# Nanobody swaps against the ferric uptake regulation protein

The target is the ferric uptake regulation protein from Pseudomonadota.

Target sequence: MYDGDYALRQEDLVRLLESRGVTPTEQRLEVGKVVLRQPQHLSADEILAEVNREQARVSKATVYNTLKLFVERGLVREINVDPTRMIYDSTTRPHHHFYNSDSGRLYDIEPGAVEISAMPRLPDGTVEDGVEVIIRIRNRP

Starting nanobody, numbered sequentially rather than by an antibody scheme: QLQLVESGGGLVQAGGSMRLSCAASRNVELDLMGWHRQAPGKQRELVAKILFSRTKYADSVKGRFTISRDNTKNTVYLQMNSLKVEDTAVYYCAALEIFSFREYWGQGTQVTVSS

Predicted starting complex, target first:
Amino acid sequence: MYDGDYALRQEDLVRLLESRGVTPTEQRLEVGKVVLRQPQHLSADEILAEVNREQARVSKATVYNTLKLFVERGLVREINVDPTRMIYDSTTRPHHHFYNSDSGRLYDIEPGAVEISAMPRLPDGTVEDGVEVIIRIRNRP
Amino acid sequence: QLQLVESGGGLVQAGGSMRLSCAASRNVELDLMGWHRQAPGKQRELVAKILFSRTKYADSVKGRFTISRDNTKNTVYLQMNSLKVEDTAVYYCAALEIFSFREYWGQGTQVTVSS
């Protein structure tokens, strides 16, 4: 279905942001054009660098605040694999990753490739909010 | 959850026209909608897709097929003109939820083009 050759025009991105309650300011659109253009995993610093690649368009503070808002509104997910930097995933459905500690890169695991045979009883008064498996890998010596 | 139901398939003579419909169980205005087909012994292939107002077509159907939608009816259409025997296939409606990237598929409808 999706072939990775998907590019959003600005009018499409406006409609997508508005659908999640995000006012489409110019700076938010610049961040969205980078992070939402395809399924991908980017750090905040990678997003900042790309938004400002040709000229300084968006401050660091605005990028971080925009990404926080995008997480809050369900446009991206935060992936906690490295305590020193946050990775943002433009695919918001629950899914699993390989994390290569040598390269620092995340890779999606194919749907259905991980089966969890037993789940623990949830603590009283709670509900499940998702399951994420991180398979940590390294390059062969 | 999203359910997709195709209709409008059947038998048609070469050179003829046919319109397929895909009824969705919810609003799909924000989804990437598409038609795929699978001929006997072949892999499923993209025919057409639509996101908002932007459309894309397989080279083999360009100029003959038109994808469209009516968001008030939660329905996506494939207008097929100048049909050829090689268009014979099972046609599937598909949807991709943009942020989740979850895929949904219909059961398919048979289109048979006779010479």
């Amino acid at each position: 279905m999706y072939d990775g050759d998907y590019a959003l025009r600005q009018e499409d991105l406006v409609r997508l942001l508005e659908s999640r309650g995000v006012t489409p300011t110019e700076q938010r659109l610049e961040v969205g054009k980078v992070v939402l253009r395809q399924p991908q995993h980017l750090s905040a610093d990678e997003i900042l660098a790309e938004v400002n690649r040709e000229q300084a368009r968006v401050s660091k503070a605005t990028v971080y605040n925009t990404l926080k808002l995008f997480v809050e509104r369900g446009l991206v997910r935060e992936i906690n694999v490295d305590p020193t930097r946050m990775i943002y995933d433009s695919t918001t459905r629950p899914h699993h990753h390989f994390y290569n500690s040598d390269s620092g890169r995340l890779y999606d695991i194919e749907p259905g490739a991980v089966e969890i045979s037993a789940m623990p009883r949830l603590p009283d008064g709670t509900v499940e909010d998702g399951v994420e498996v991180i398979i940590r890998i390294r390059n062969r010596p | 959850q999203l359910q997709l139901v195709e209709s409008g398939g059947g038998l048609v003579q070469a050179g003829g026209s046919m319109r397929l419909s895909c009824a969705a169980s919810r609003n799909v205005e924000l989804d990437l909608m598409g038609w795929h087909r699978q001929a006997p012994g072949k892999q499923r292939e993209l025919v057409a897709k639509i996101l908002f107002s932007r459309t894309k077509y397989a080279d083999s159907v360009k100029g003959r097929f038109t994808i469209s939608r009516d968001n008030t009816k939660n329905t996506v259409y494939l207008q097929m003109n100048s049909l050829k025997v090689e268009d014979t296939a099972v046609y599937y409606c598909a949807a991709l939820e943009i942020f989740s990237f979850r895929e949904y598929w219909g059961q398919g409808t048979q289109v048979t083009v006779s010479s």

All structures and outcomes here are computational predictions of the interface, not measurements.

## Step 1: Lys56Tyr + Phe101Trp

The starting binder cannot be placed reliably on the target, so Lys56 in CDR2 and Phe101 in CDR3 have no defined contacts. Predicted binding is greatly improved, and this design becomes the parent sequence.

Trp101 lies against target Tyr2, Tyr6, Gln38, Pro39 and Thr91 and hydrogen-bonds to the Ser90 backbone, while Tyr56 makes no consistent contact. Tryptophan's broad ring and NH donor plausibly suit this site, though neither swap is tested alone.

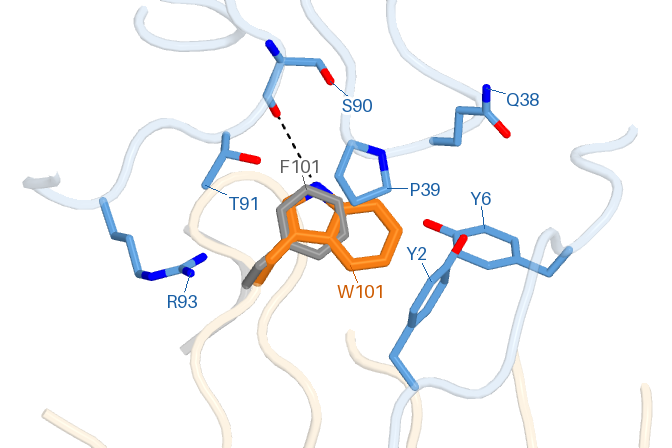
Phe101Trp, with the old side chain gray, the new one orange, and target residues including Tyr2, Pro39 and Ser90 blue. Dashes in these pictures mark polar contacts in a single prediction; a bond that most other predictions lack is treated as absent in the text.

## Step 2: Ser100Lys + Trp101Phe

In CDR3, Ser100 hydrogen-bonds through its backbone to target Thr92 and Arg93, and Trp101 occupies the site around target Pro39. Predicted binding is sharply reduced, so the parent sequence stays.

The binder loses its reliable placement. Lysine may repel Arg93, and phenylalanine cannot donate tryptophan's hydrogen bond; either could matter.

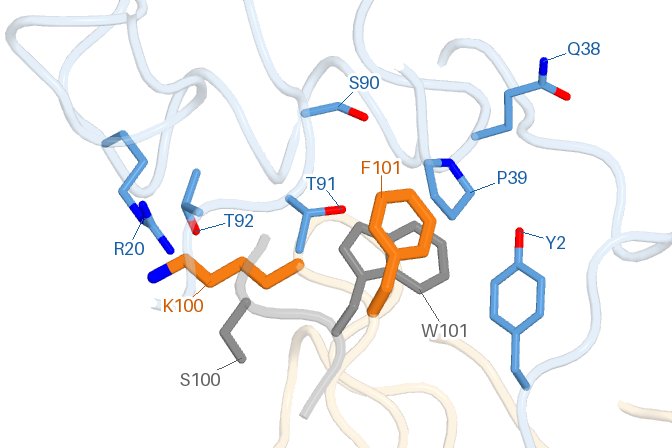
Ser100Lys + Trp101Phe, with target Tyr2, Pro39, Ser90 and Thr92.

## Step 3: Arg54Met + Phe99Gly

Arg54 in CDR2 forms a salt bridge with target Asp12, while Phe99 in CDR3 rests on target Leu16, Arg20 and Leu75. The pair leaves predicted binding greatly reduced and is dropped.

No dependable pose emerges. Methionine cannot form the salt bridge, and glycine removes a hydrophobic ring while probably loosening the loop.

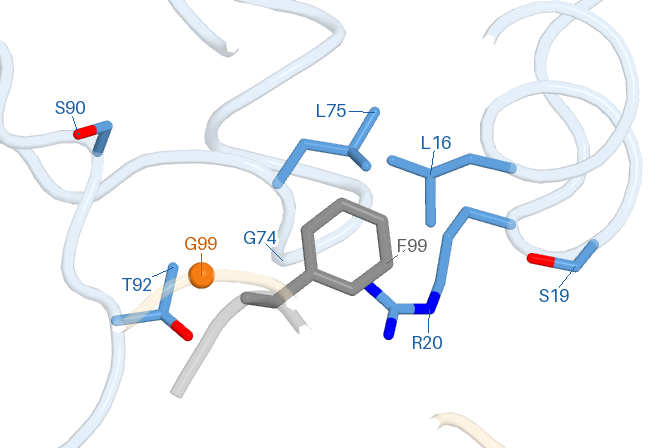
Phe99Gly, with target Leu16, Arg20, Leu75 and Thr92.

## Step 4: Arg54Ser + Glu103Met

Besides its salt bridge, Arg54 sits near the like-charged target Arg9. Glu103 in CDR3 hydrogen-bonds to the backbone of target Met1. Predicted binding is improved, and both swaps join the parent sequence.

Ser54 hydrogen-bonds to target Arg9 and Asp12, and Met103 meets target Met1, Asp3 and Tyr6. The binder shifts, losing salt bridges to target Arg15 and Asp3 but gaining hydrogen bonds from its Gly34 and His36 to Tyr6. Both charge relief and new packing may contribute.

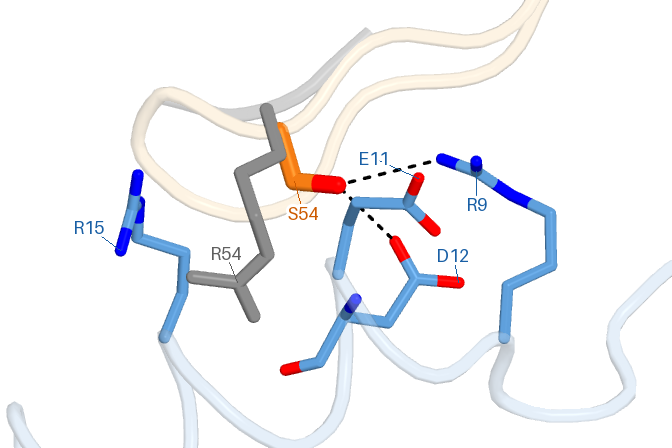
Arg54Ser near target Arg9 and Asp12, with the old binder overlaid on the new pose.

## Step 5: Leu32Tyr + Ser54Asp

Leu32 in CDR1 touches target Tyr6, and Ser54 links target Arg9 and Asp12. With these swaps predicted binding is strongly reduced, and neither is kept.

Asp54 loses serine's hydrogen bonds and brings a negative charge beside Asp12, suggesting repulsion. Tyr32 reaches target Tyr6 and Leu8, but the bond from binder Gly34 to Tyr6 disappears.

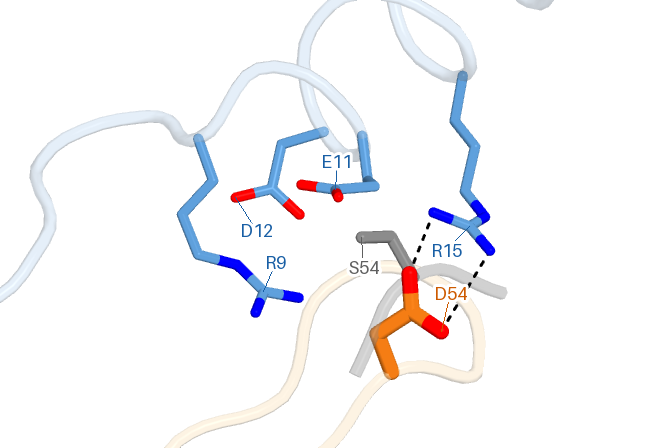
Ser54Asp, with target Arg9, Glu11, Asp12 and Arg15.

## Step 6: Ala94Val + Ser100Pro

In CDR3, Ala94 grazes target Tyr6 and Ser100 leans on target Arg93. Predicted binding is greatly reduced, and the parent sequence stands.

Val94 has no stable contact, while Pro100 meets target Thr92 and Arg93. Hydrogen bonds to target Tyr6 and Ala7 are lost elsewhere, perhaps because valine's bulk or proline's rigidity disturbs the fit.

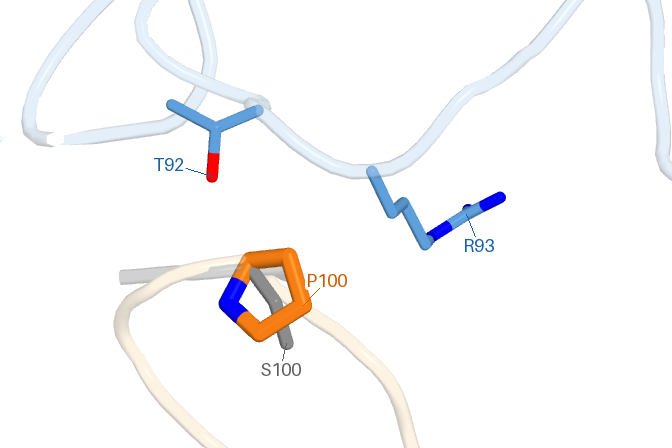
Ser100Pro beside target Thr92 and Arg93, with the old binder overlaid on the new pose.

## Step 7: Phe52Leu + Tyr56Arg

In CDR2, Phe52 covers Arg15 and Ser19 on a target helix, and Tyr56 now lies against target Arg9. Predicted binding is reduced, so both swaps are discarded.

Leu52 keeps the same partners with a smaller side chain. Arg56 puts a positive charge beside Arg9, which loses its hydrogen bond to binder Ser54. Repulsion and thinner packing are both plausible causes.

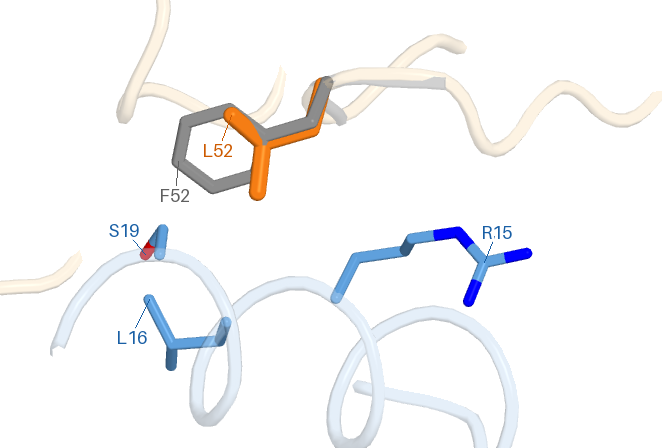
Phe52Leu, with target Arg15, Leu16 and Ser19.

## Step 8: Leu30Tyr

Leu30 in CDR1 has no consistent target contact in the parent sequence. This single swap gives improved predicted binding and is carried forward.

Tyr30 only brushes target Ser19 and Arg20, so the contacts do not really explain the gain.

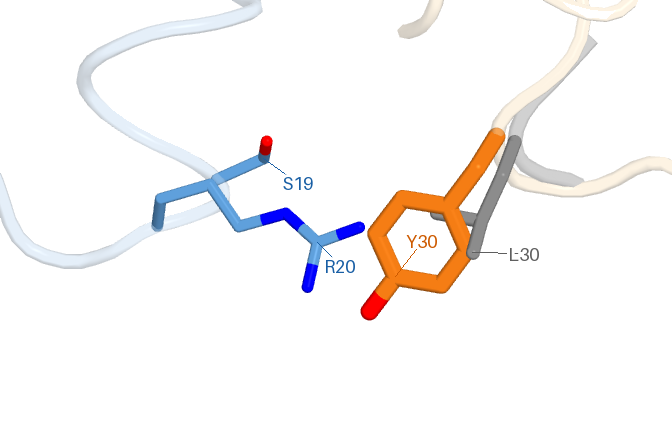
Leu30Tyr, with target Ser19 and Arg20.

## Step 9: Ser54Arg + Trp101Phe

Ser54 bonds to target Arg9 and Asp12, while Trp101 spans target Tyr2, Leu36 through Pro39, Ser90 and Thr91. Restoring both starting residues leaves predicted binding sharply reduced, and neither is retained.

Phe101 reaches only Pro39 and Thr91. Arg54 regains the Asp12 salt bridge but again neighbours Arg9. The pose shifts and hydrogen bonds to target Tyr6 vanish, so the losses apparently outweigh the recovered charge pairing.

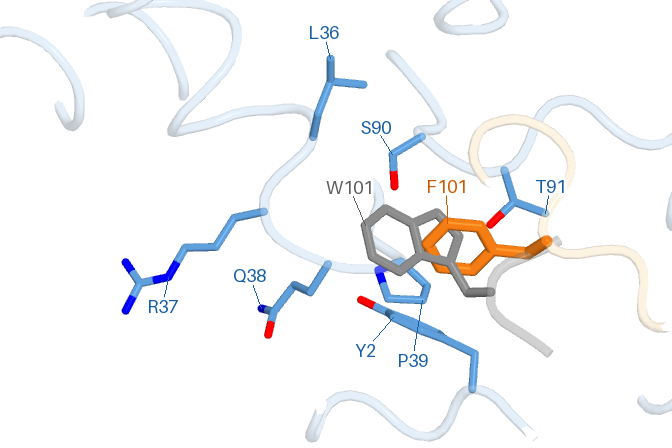
Trp101Phe, with target Tyr2, Leu36 through Pro39, Ser90 and Thr91.

## Step 10: Tyr56Asp + Phe99Trp

Tyr56 contacts target Arg9. Phe99 touches target Arg20 and pairs backbones with Thr92 and Arg93. Predicted binding is greatly reduced, leaving the parent sequence in place.

Trp99 keeps the backbone bonds but trades Arg20 for packing against target Arg93 and Pro94, perhaps being too large for the original site. Asp56 touches Arg9 without forming a salt bridge: opposite charges do not guarantee one.

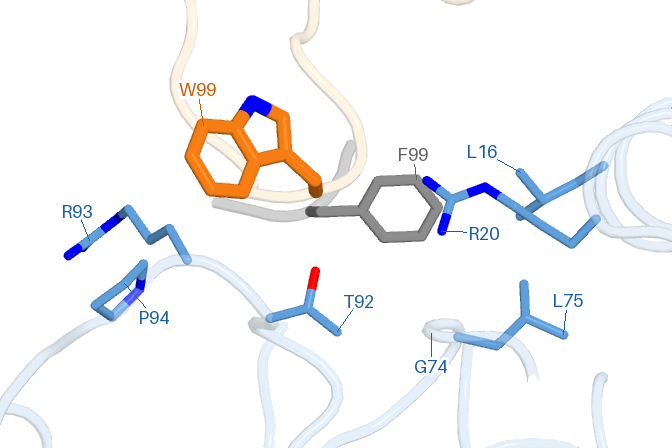
Phe99Trp, with target Arg20, Thr92, Arg93 and Pro94.

## Step 11: Trp101Gly + Met103Glu

Trp101 fills the site around target Pro39, and Met103 lies along target Met1, Tyr2, Asp3 and Tyr6. The result is strongly reduced predicted binding, and the pair is dropped.

In a shifted pose, Gly101 offers only a backbone hydrogen bond to target Arg93, and Glu103 touches only Met1. Lost nonpolar packing is a likely cause.

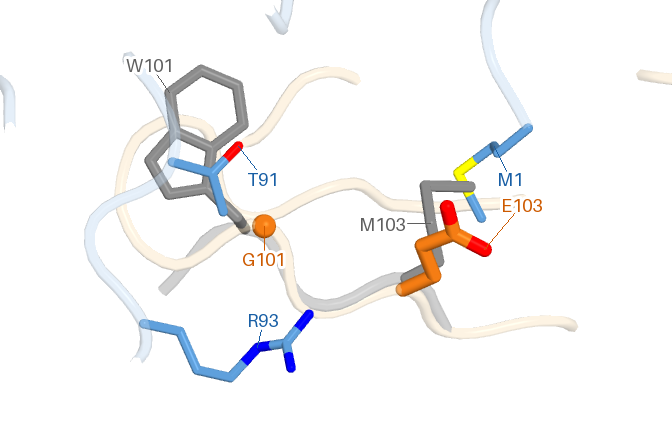
Trp101Gly + Met103Glu near target Met1, Thr91 and Arg93, with the old binder overlaid on the new pose.

## Step 12: Trp101Phe + Met103Glu

Trp101 and Met103 start from the same contacts, including tryptophan's bond to the target Ser90 backbone. Again predicted binding is greatly reduced, and the parent sequence remains.

Phe101 meets target Tyr6, Pro39 and Thr91, and Glu103 bonds to the target Tyr2 backbone. The binder moves, and its His36 leaves Tyr6. Alongside Glu103, a smaller aromatic ring seems insufficient to hold the pose.

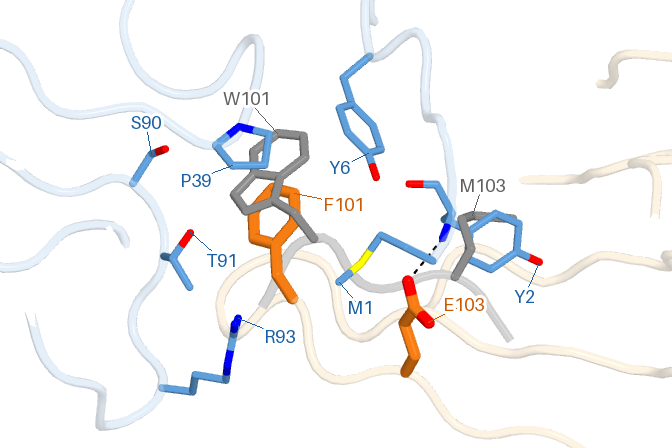
Trp101Phe + Met103Glu, with target Met1, Tyr2, Tyr6, Pro39 and Thr91.

## Step 13: Leu96Phe + Ser100Asp

In CDR3, Leu96 rests on target Tyr6 and Ser100 on target Arg93. Predicted binding is improved, and both swaps enter the parent sequence.

Asp100 forms a salt bridge with Arg93, Phe96 stays against Tyr6, and binder Ile98 gains contact with target Leu8. Charge pairing, aromatic packing or both probably outweigh the backbone hydrogen bonds lost elsewhere.

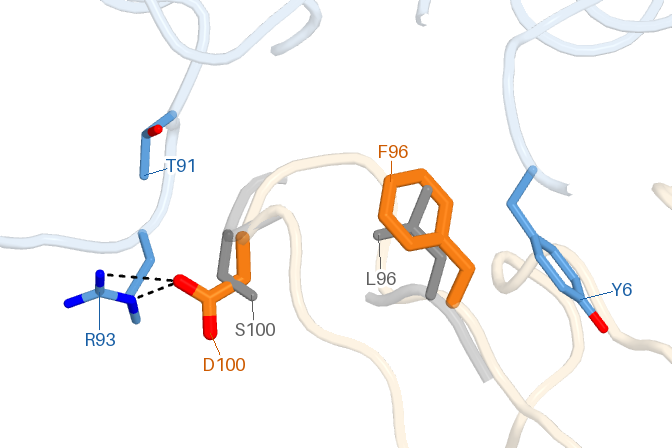
Leu96Phe + Ser100Asp, with target Tyr6, Thr91 and Arg93.

## Step 14: Gly34Ser + Arg102Tyr

Gly34 in CDR1 lightly touches target Tyr6, while Arg102 in CDR3 has no regular partner. Predicted binding is sharply reduced, and neither swap is kept.

Tyr102 reaches target Arg93, but Ser34 makes no lasting contact. The pose shifts, and binder His36 loses target Asp5 and Tyr6. Even a small side chain at position 34 may crowd Tyr6, although that swap is not isolated.

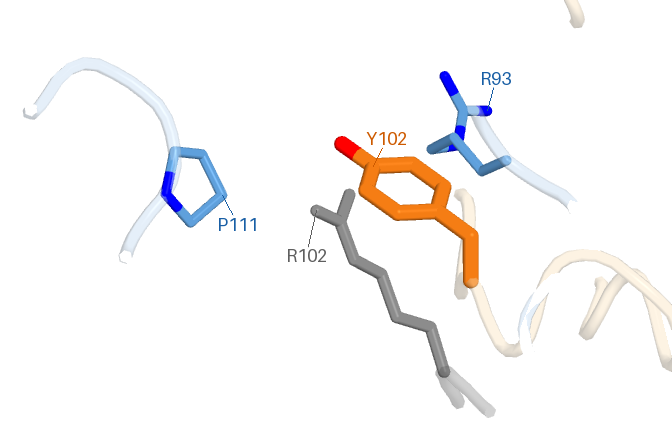
Arg102Tyr, with target Arg93 and Pro111.

## Step 15: Ser54His

Ser54 hydrogen-bonds to target Arg9 and Asp12 and touches Glu11. With histidine, predicted binding is reduced, so serine stays.

His54 retains only the Glu11 contact, and the binder's neighbouring Ser53 and Thr55 also lose hydrogen bonds. The ring is probably too bulky for this polar network.

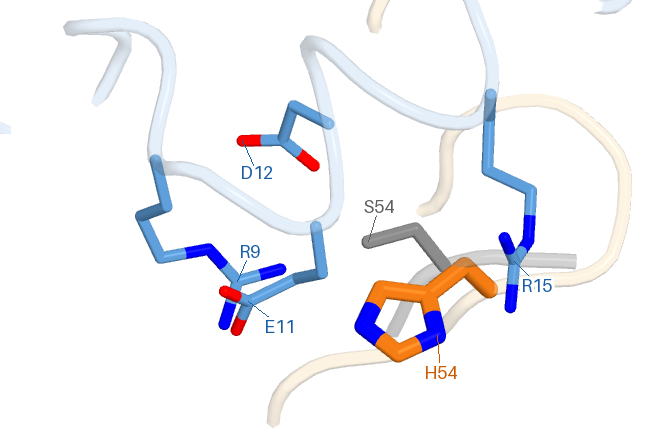
Ser54His, with target Arg9, Glu11, Asp12 and Arg15.

## What this target wants

The best design is the parent sequence from step 13, carrying Leu30Tyr + Arg54Ser + Lys56Tyr + Leu96Phe + Ser100Asp + Phe101Trp + Glu103Met. Its interface is modelled confidently, and predicted binding is greatly improved over the start.

Final sequence: QLQLVESGGGLVQAGGSMRLSCAASRNVEYDLMGWHRQAPGKQRELVAKILFSSTYYADSVKGRFTISRDNTKNTVYLQMNSLKVEDTAVYYCAAFEIFDWRMYWGQGTQVTVSS

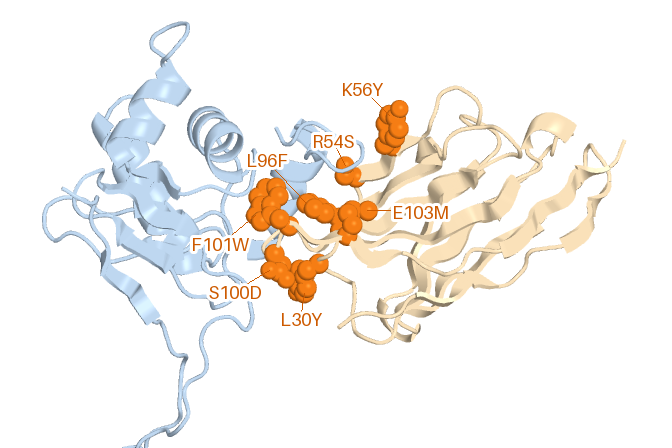
The final complex, with the target pale blue, the binder pale orange, and side chains that differ from the start as orange spheres.

The predictions favor a largely hydrophobic CDR3 with a well-placed acid: Trp101 among the target loops around Pro39 and Ser90, Phe99 against target Leu16, Arg20 and Leu75, and Asp100 paired with target Arg93. Binder Leu32, His36, Leu46, Phe96 and Met103 gather around target Tyr6.

In CDR2, they favor a small, neutral hydrogen-bonding residue at position 54, between the target's oppositely charged Arg9 and Asp12, with aromatics at 52 and 56. Tyr30 in CDR1 is also favored, for unclear reasons.

They disfavor designs that shrink Trp101, resize Phe99, put charge or bulk at 54, charge position 56, place lysine or proline at 100, or enlarge Gly34 or Ala94. Only Leu30Tyr and Ser54His are tested alone, so the other preferences are inferences from paired swaps and modelled contacts.